Student: The target is a YkgJ family cysteine cluster protein from a Gammaproteobacteria bacterium: MNNPAFPSIDITTETITDNKCERCTNSTCCTYVTQQIDVPRSKYSFEILLWQVSHQGVGVYKDEDGWFVIFDTPCSHLEVDGRCGIYEDRPAICRTHENDFCEYDAPAEDGFDLYFPDYPTLLAYCKNRFRKWSTGNPAPA

The starting minibinder is: SEMIRMAMELVAGMNENQLDDVIVQLLNQVPDDDAYDRFYAKYDRARTLEQYIDLIEEILEYLEAQ

The two are predicted to dock like this:
Amino acid sequence: MNNPAFPSIDITTETITDNKCERCTNSTCCTYVTQQIDVPRSKYSFEILLWQVSHQGVGVYKDEDGWFVIFDTPCSHLEVDGRCGIYEDRPAICRTHENDFCEYDAPAEDGFDLYFPDYPTLLAYCKNRFRKWSTGNPAPA
Amino acid sequence: SEMIRMAMELVAGMNENQLDDVIVQLLNQVPDDDAYDRFYAKYDRARTLEQYIDLIEEILEYLEAQ
């Protein structure tokens, strides 16, 4: 039960720590995870990627650093108001991302050289890259 | 040829991702399917930057001879 014996509630004036994470309302960087993979070169490696992008929220992209699988999944610390529930205790990668160019500055897709959000886009790429593409390429011997 | 020599100077400073991109682009220019398959097999087996660079030169020499 509230006891409002005081006529005013101290409104904590949050010190604006000149950082973009406090101004960010979309929390886009907390909605996915990436995993770098070896450069896919064989038809079989691309069959594995075709299998992966067949899953909802799974894509593949390539940038100047290499090839990655990207998973759309919200961080468990992402609160309903869009803030990070462990902001002051964030892992190093999250702290580094704040100081660098991030999704608040521009969409992550702006940095992709190749992007395959789904099966049809990756399959079209495979058919262009391999002249004799056929479904179900066997694992290498 | 002078064209190949200049190209080889450009690729000498590239990293693996850049060399991989060059090889894929060169493979796309190979008109003969049997030659394409032979070069692709070499590409698939390559493991070192030297092997990548050697393959680039080999494909360039093939393309120039076409």

Tutor: Every structure and outcome here is a computed prediction, and none is a laboratory measurement.

Student: What does the binder replacement Y36E do?

Tutor: Predicted binding is reduced. Tyr36, in the binder's third helix, lies against target Arg131 and hydrogen-bonds to the backbone of target Arg129. The mutant has no reliable placement, suggesting that a negative charge cannot substitute for the ring, even beside arginines.

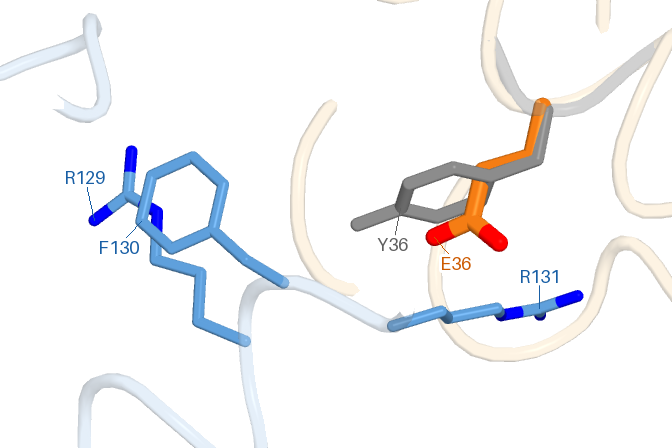
Y36E near target Arg129, Phe130 and Arg131, with the old side chain gray, the new orange and the target blue. Dashes in these pictures mark polar contacts in a single prediction; the description keeps to bonds found in a majority of the models.

Student: And P31D, D37E, Y40V and D44W together?

Tutor: This mutant scores below the starting design. Originally, loop residue Pro31 grazes target Arg131, while in the third helix Asp37 pairs with target Lys132 and Asp44 rests on target Ser42. Tyr40 packs against the target's Arg41 and Phe130, hydrogen-bonding to its Arg41 backbone and Arg129. The new arrangement is uncertain, and no single replacement can be blamed.

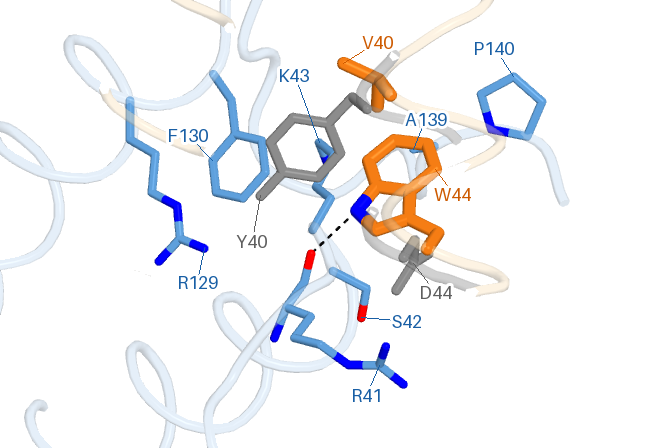
D44W and Y40V near target Arg41, Ser42, Arg129 and Phe130.

Student: What about V30L?

Tutor: Predicted binding is essentially unchanged, so Val30 stays. This loop residue hydrogen-bonds to target Arg131 through its backbone, which leucine does too.

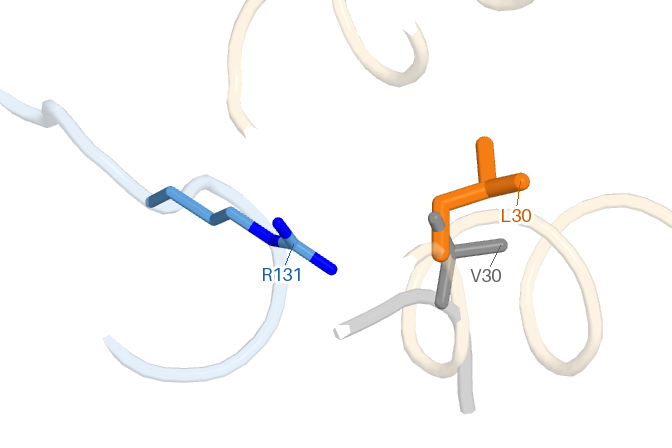
V30L beside target Arg131.

Student: How does D20S fare?

Tutor: Predicted binding is greatly improved, making this the best design so far. In the second helix, Asp20 only brushes target Val39 and Arg41, and serine brushes just Val39. Binder Asn17 now packs on target Gly66 and binder Leu27 gains a backbone hydrogen bond to target Arg131, though binder Tyr43 loses its bond to target Arg129. A small neutral residue may let the helix settle better.

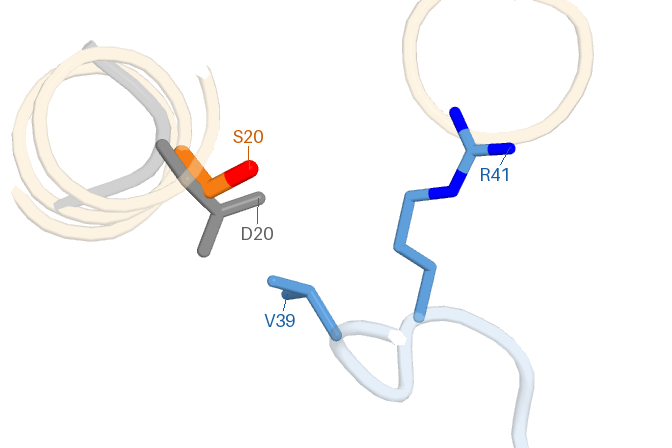
D20S near target Val39 and Arg41.

Student: With Ser20 in place, what about L27H, N28D, Y40F and D44V?

Tutor: The mutant scores far below the best design so far. It alters Leu27 and Asn28, both beside target Arg131, removes Tyr40's hydroxyl and changes the residue against target Ser42. Without a dependable modelled complex, their effects cannot be separated.

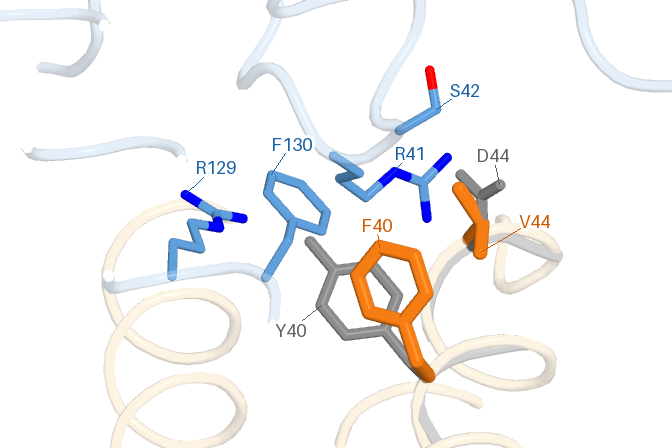
Y40F and D44V near target Arg41, Ser42, Arg129 and Phe130.

Student: And Y40I alone?

Tutor: Predicted binding is sharply reduced. Isoleucine makes only glancing contact with target Phe130 and loses tyrosine's hydrogen bonds to the target's Arg41 backbone and Arg129. Binder Val24 gains packing on Arg129, but position 40 seems to need reach and a polar tip.

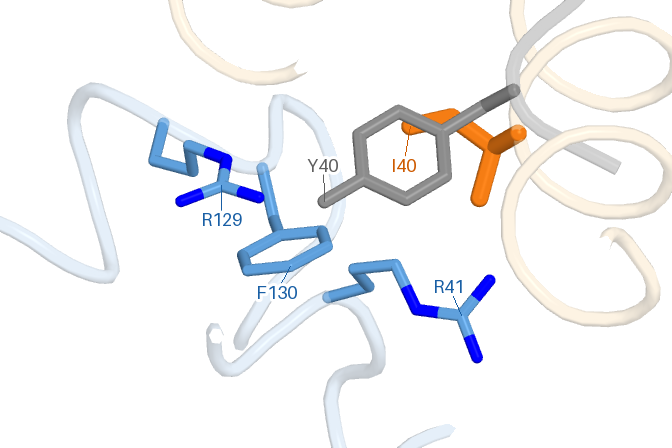
Y40I among target Arg41, Arg129 and Phe130.

Student: What happens with D21S?

Tutor: It scores far below the best design so far. Asp21, in the second helix, forms a salt bridge with Lys62 on a target strand. Serine makes no lasting contact, and binder Asp44 also leaves target Ser42. That charge pair probably anchors the helix.

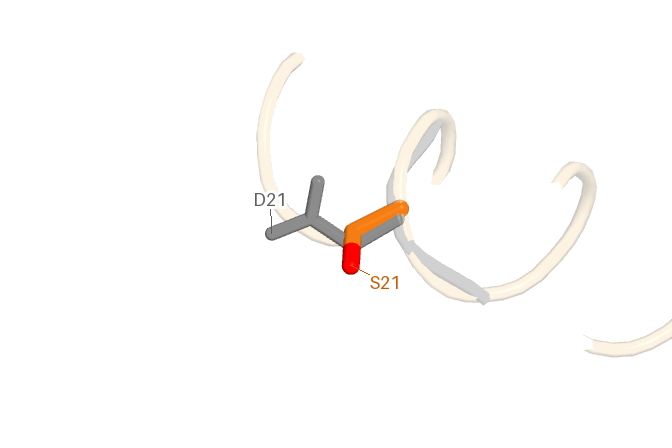
D21S, with no target residue near enough to draw.

Student: What about Y43F?

Tutor: Predicted binding is improved, and Phe43 joins Ser20 in the best design so far. Both rings pack on target Arg41 from the third helix, with the same backbone hydrogen bond. The hydroxyl had already lost its target partner, so shedding it may cost little, but the contacts do not explain the gain.

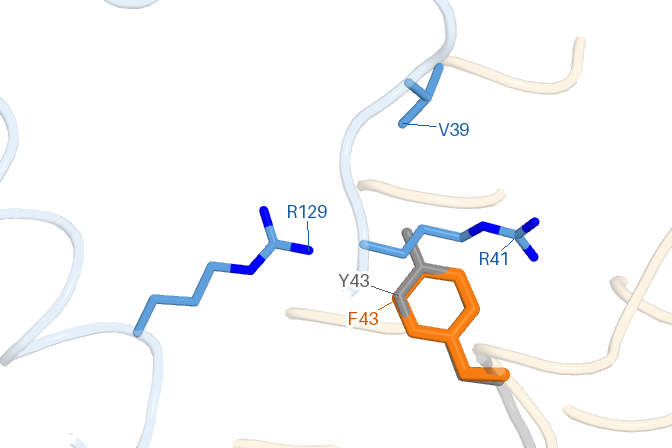
Y43F near target Val39, Arg41 and Arg129.

Student: Does R5E matter?

Tutor: Predicted binding is about the same, so Arg5 remains. Neither residue at this first-helix position makes steady contact with the target.

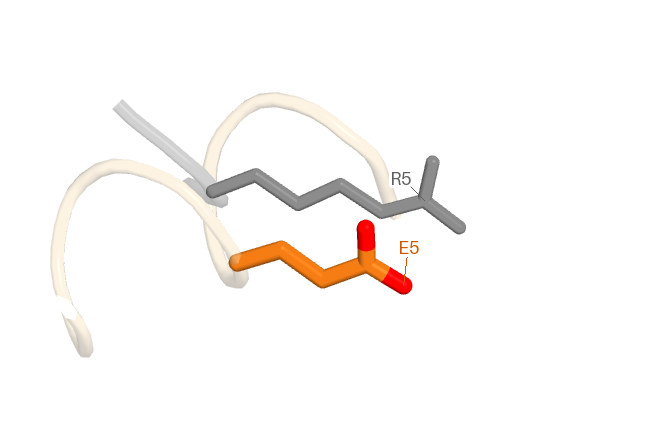
R5E, with no target residue within drawing range.

Student: How about P31E, D32T, F43P and Y52L?

Tutor: Together they leave predicted binding greatly reduced. Pro31 and Asp32 skim target Arg131, Phe43 packs on target Arg41, and Tyr52 hydrogen-bonds to Arg41 from the fourth helix. Proline removes a ring and could distort the third helix, but the mutant's placement is unreliable and the cause unresolved.

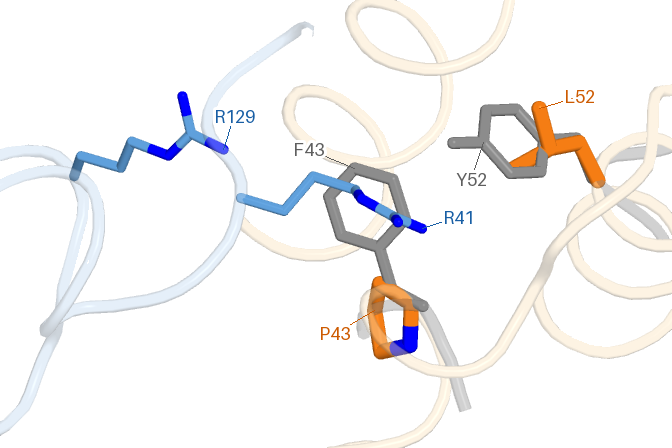
F43P and Y52L near target Arg41 and Arg129.

Student: And A46R?

Tutor: That scores far below the best design so far. The backbone of this loop residue hydrogen-bonds to target Arg41 either way. The contacts show no loss, though a bulky positive side chain beside Arg41 plausibly brings crowding or repulsion.

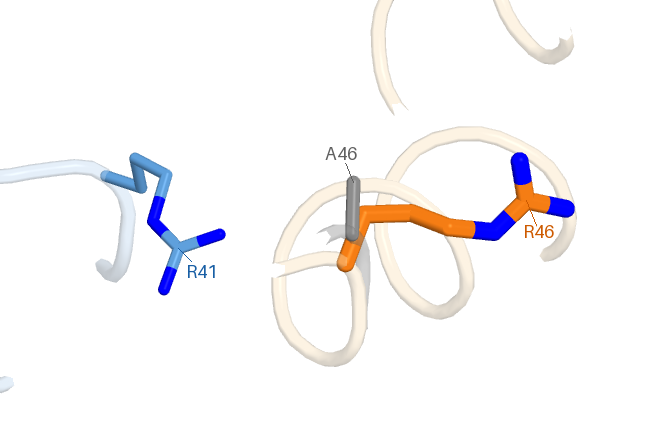
A46R beside target Arg41.

Student: What comes of Q29V, Y36K, F43W and R47M?

Tutor: Predicted binding is much reduced. Lys36 bonds to the target's Arg129 backbone but replaces ring packing on target Arg131 with a like charge. Val29 loses a faint touch on Arg131, Trp43 keeps the contacts with target Arg41, and Met47 removes a positive charge near it. Binder Asp33 and Asp34 gain contacts with target Lys132, but Leu27 and Tyr40 lose their bonds to Arg131 and the Arg41 backbone, respectively. Lys36 is a suspect, though it is not isolated.

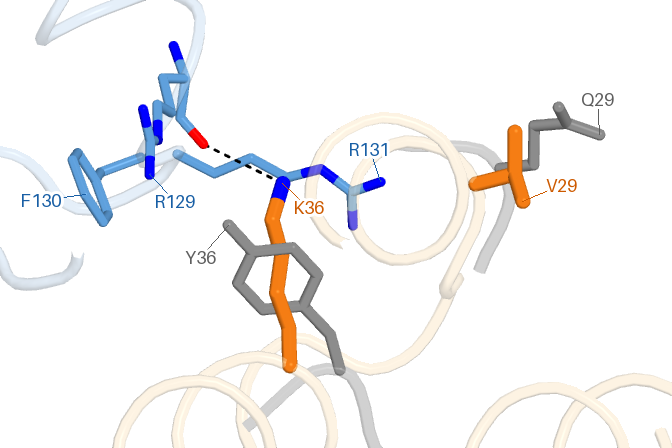
Y36K and Q29V near target Arg129, Phe130 and Arg131.

Student: What does D33W do?

Tutor: The mutant scores far below the best design so far. Asp33, in the third helix, forms a salt bridge with target Arg131, which tryptophan merely grazes.

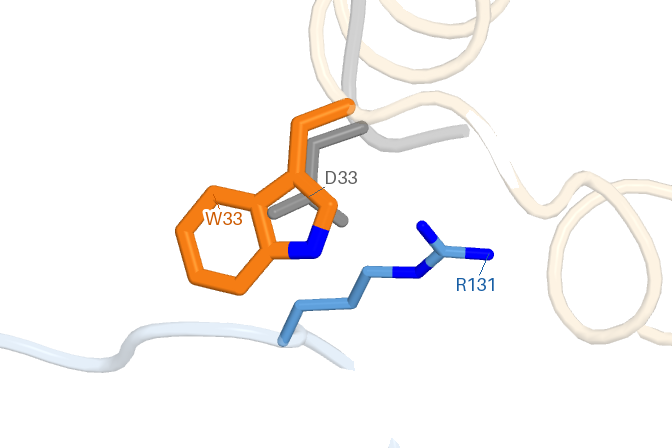
D33W beside target Arg131.

Student: And D33K?

Tutor: Predicted binding is greatly reduced here too. Lysine only skims target Arg131 and Lys132, and binder Tyr40 loses its bond to the target's Arg41 backbone. Since both a neutral and a positive residue fare poorly, the salt bridge is probably what matters.

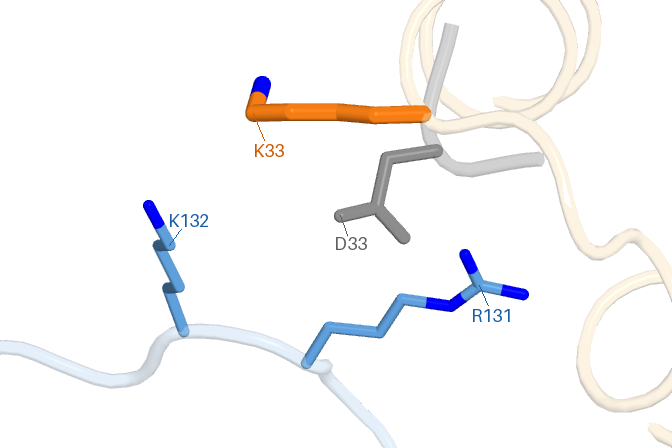
D33K near target Arg131 and Lys132.

Student: What about N15M, S20E, Y40F and F43M?

Tutor: This combination scores far below the best design so far, with no trustworthy placement. Loop residue Asn15 has only slight contact with target Glu64. The other replacements put an acid back near target Val39, remove Tyr40's hydroxyl and take a ring off target Arg41. Any could contribute.

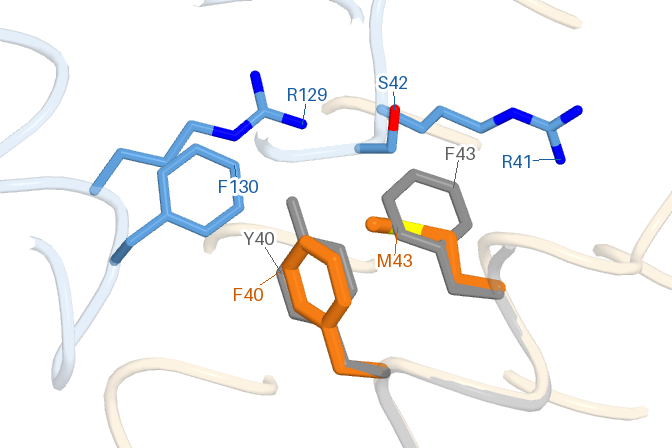
Y40F and F43M near target Arg41, Ser42, Arg129 and Phe130.

Student: And S20Q, D32E, A46G and R47E?

Tutor: Predicted binding is strongly reduced. Side chains lengthen near target Val39 and Arg131. Near target Arg41, glycine may loosen the binder's loop, while Glu47 reverses a seemingly unfavorable charge. The modelled complex is too uncertain to assign responsibility.

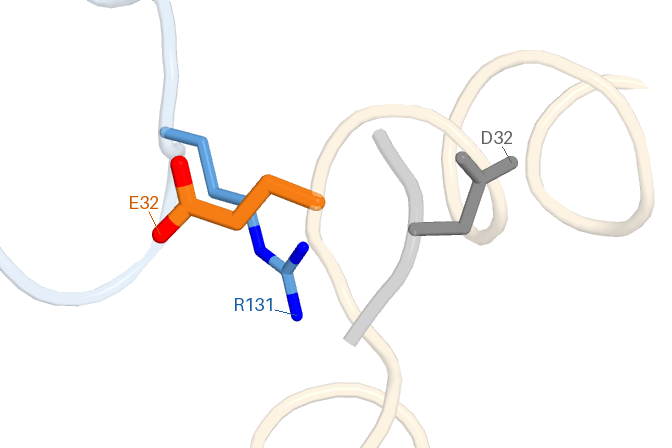
D32E beside target Arg131.

Student: How do R5E, Y40Q, R47K and Y52L fare?

Tutor: This mutant scores above the best design so far, and all four replacements are kept. Gln40 no longer packs on target Arg41, but retains the hydrogen bonds to its backbone and to target Arg129, plus packing on target Phe130. Leu52 packs on Arg41 instead of hydrogen-bonding, Lys47 no longer holds a like charge close to it, and Glu5 stays clear of the target. Binder Glu16 gains a salt bridge with Arg41, and binder Tyr36 bonds to the target's Arg131 backbone. The credit belongs to the set, though glutamine fits the idea that position 40 needs a polar tip.

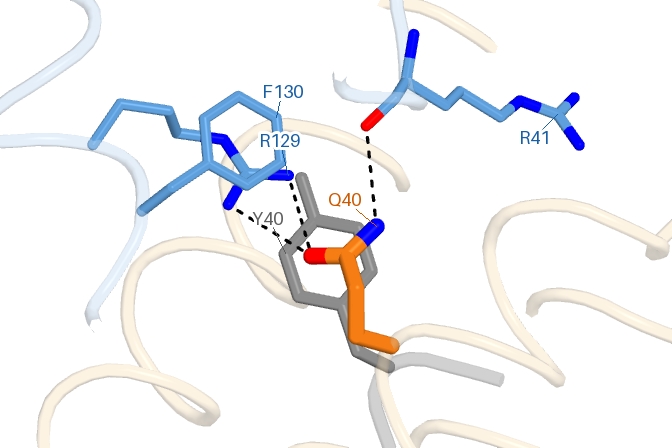
Y40Q among target Arg41, Arg129 and Phe130.

Student: What about V24D?

Tutor: Predicted binding is reduced, so Val24 stays. Aspartate keeps this second-helix position's packing on target Arg129 and adds a salt bridge, but binder Gln40 loses its bond to that arginine. The two may compete for it.

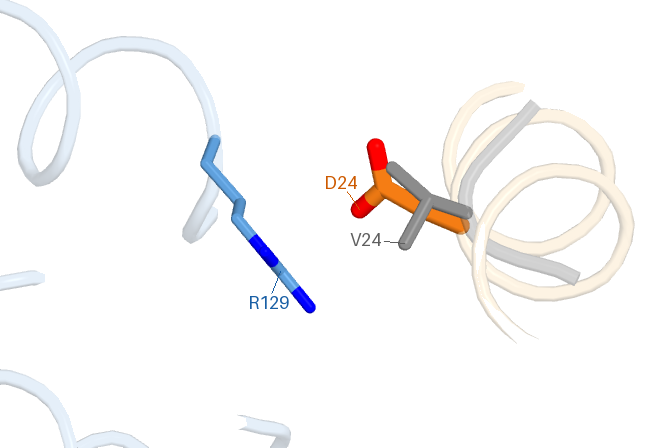
V24D beside target Arg129.

Student: Which design is best overall?

Tutor: The one carrying R5E, D20S, Y40Q, Y43F, R47K and Y52L, which scores far above the start and has a confidently predicted interface: SEMIEMAMELVAGMNENQLSDVIVQLLNQVPDDDAYDRFQAKFDRAKTLEQLIDLIEEILEYLEAQ

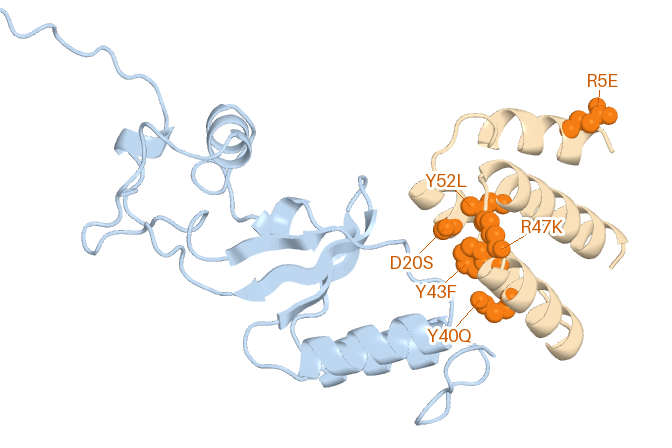
The final complex, with the target pale blue, the binder pale orange and side chains that differ from the start as orange spheres.

Student: What does this target want from a binder?

Tutor: The predictions favor well-placed acids against its positive residues: binder Asp21 for target Lys62 and Asp33 for Arg131, with Glu16 also pairing with Arg41. They favor packing along the arginines too, with Tyr36 on Arg131, Val24 on Arg129, and Phe43 and Leu52 on Arg41. Position 40 suits a long side chain with a polar tip, such as glutamine or tyrosine, linking the target's Arg41 backbone to Arg129. Position 20 does best with small, neutral serine, and binder residues 27, 30, 43 and 46 contribute backbone hydrogen bonds.

The predictions argue against losing the acids at 21 and 33, or placing isoleucine at 40 or arginine at 46. Nor is every acid welcome beside an arginine: at 24 and 36, the uncharged packing residues score higher.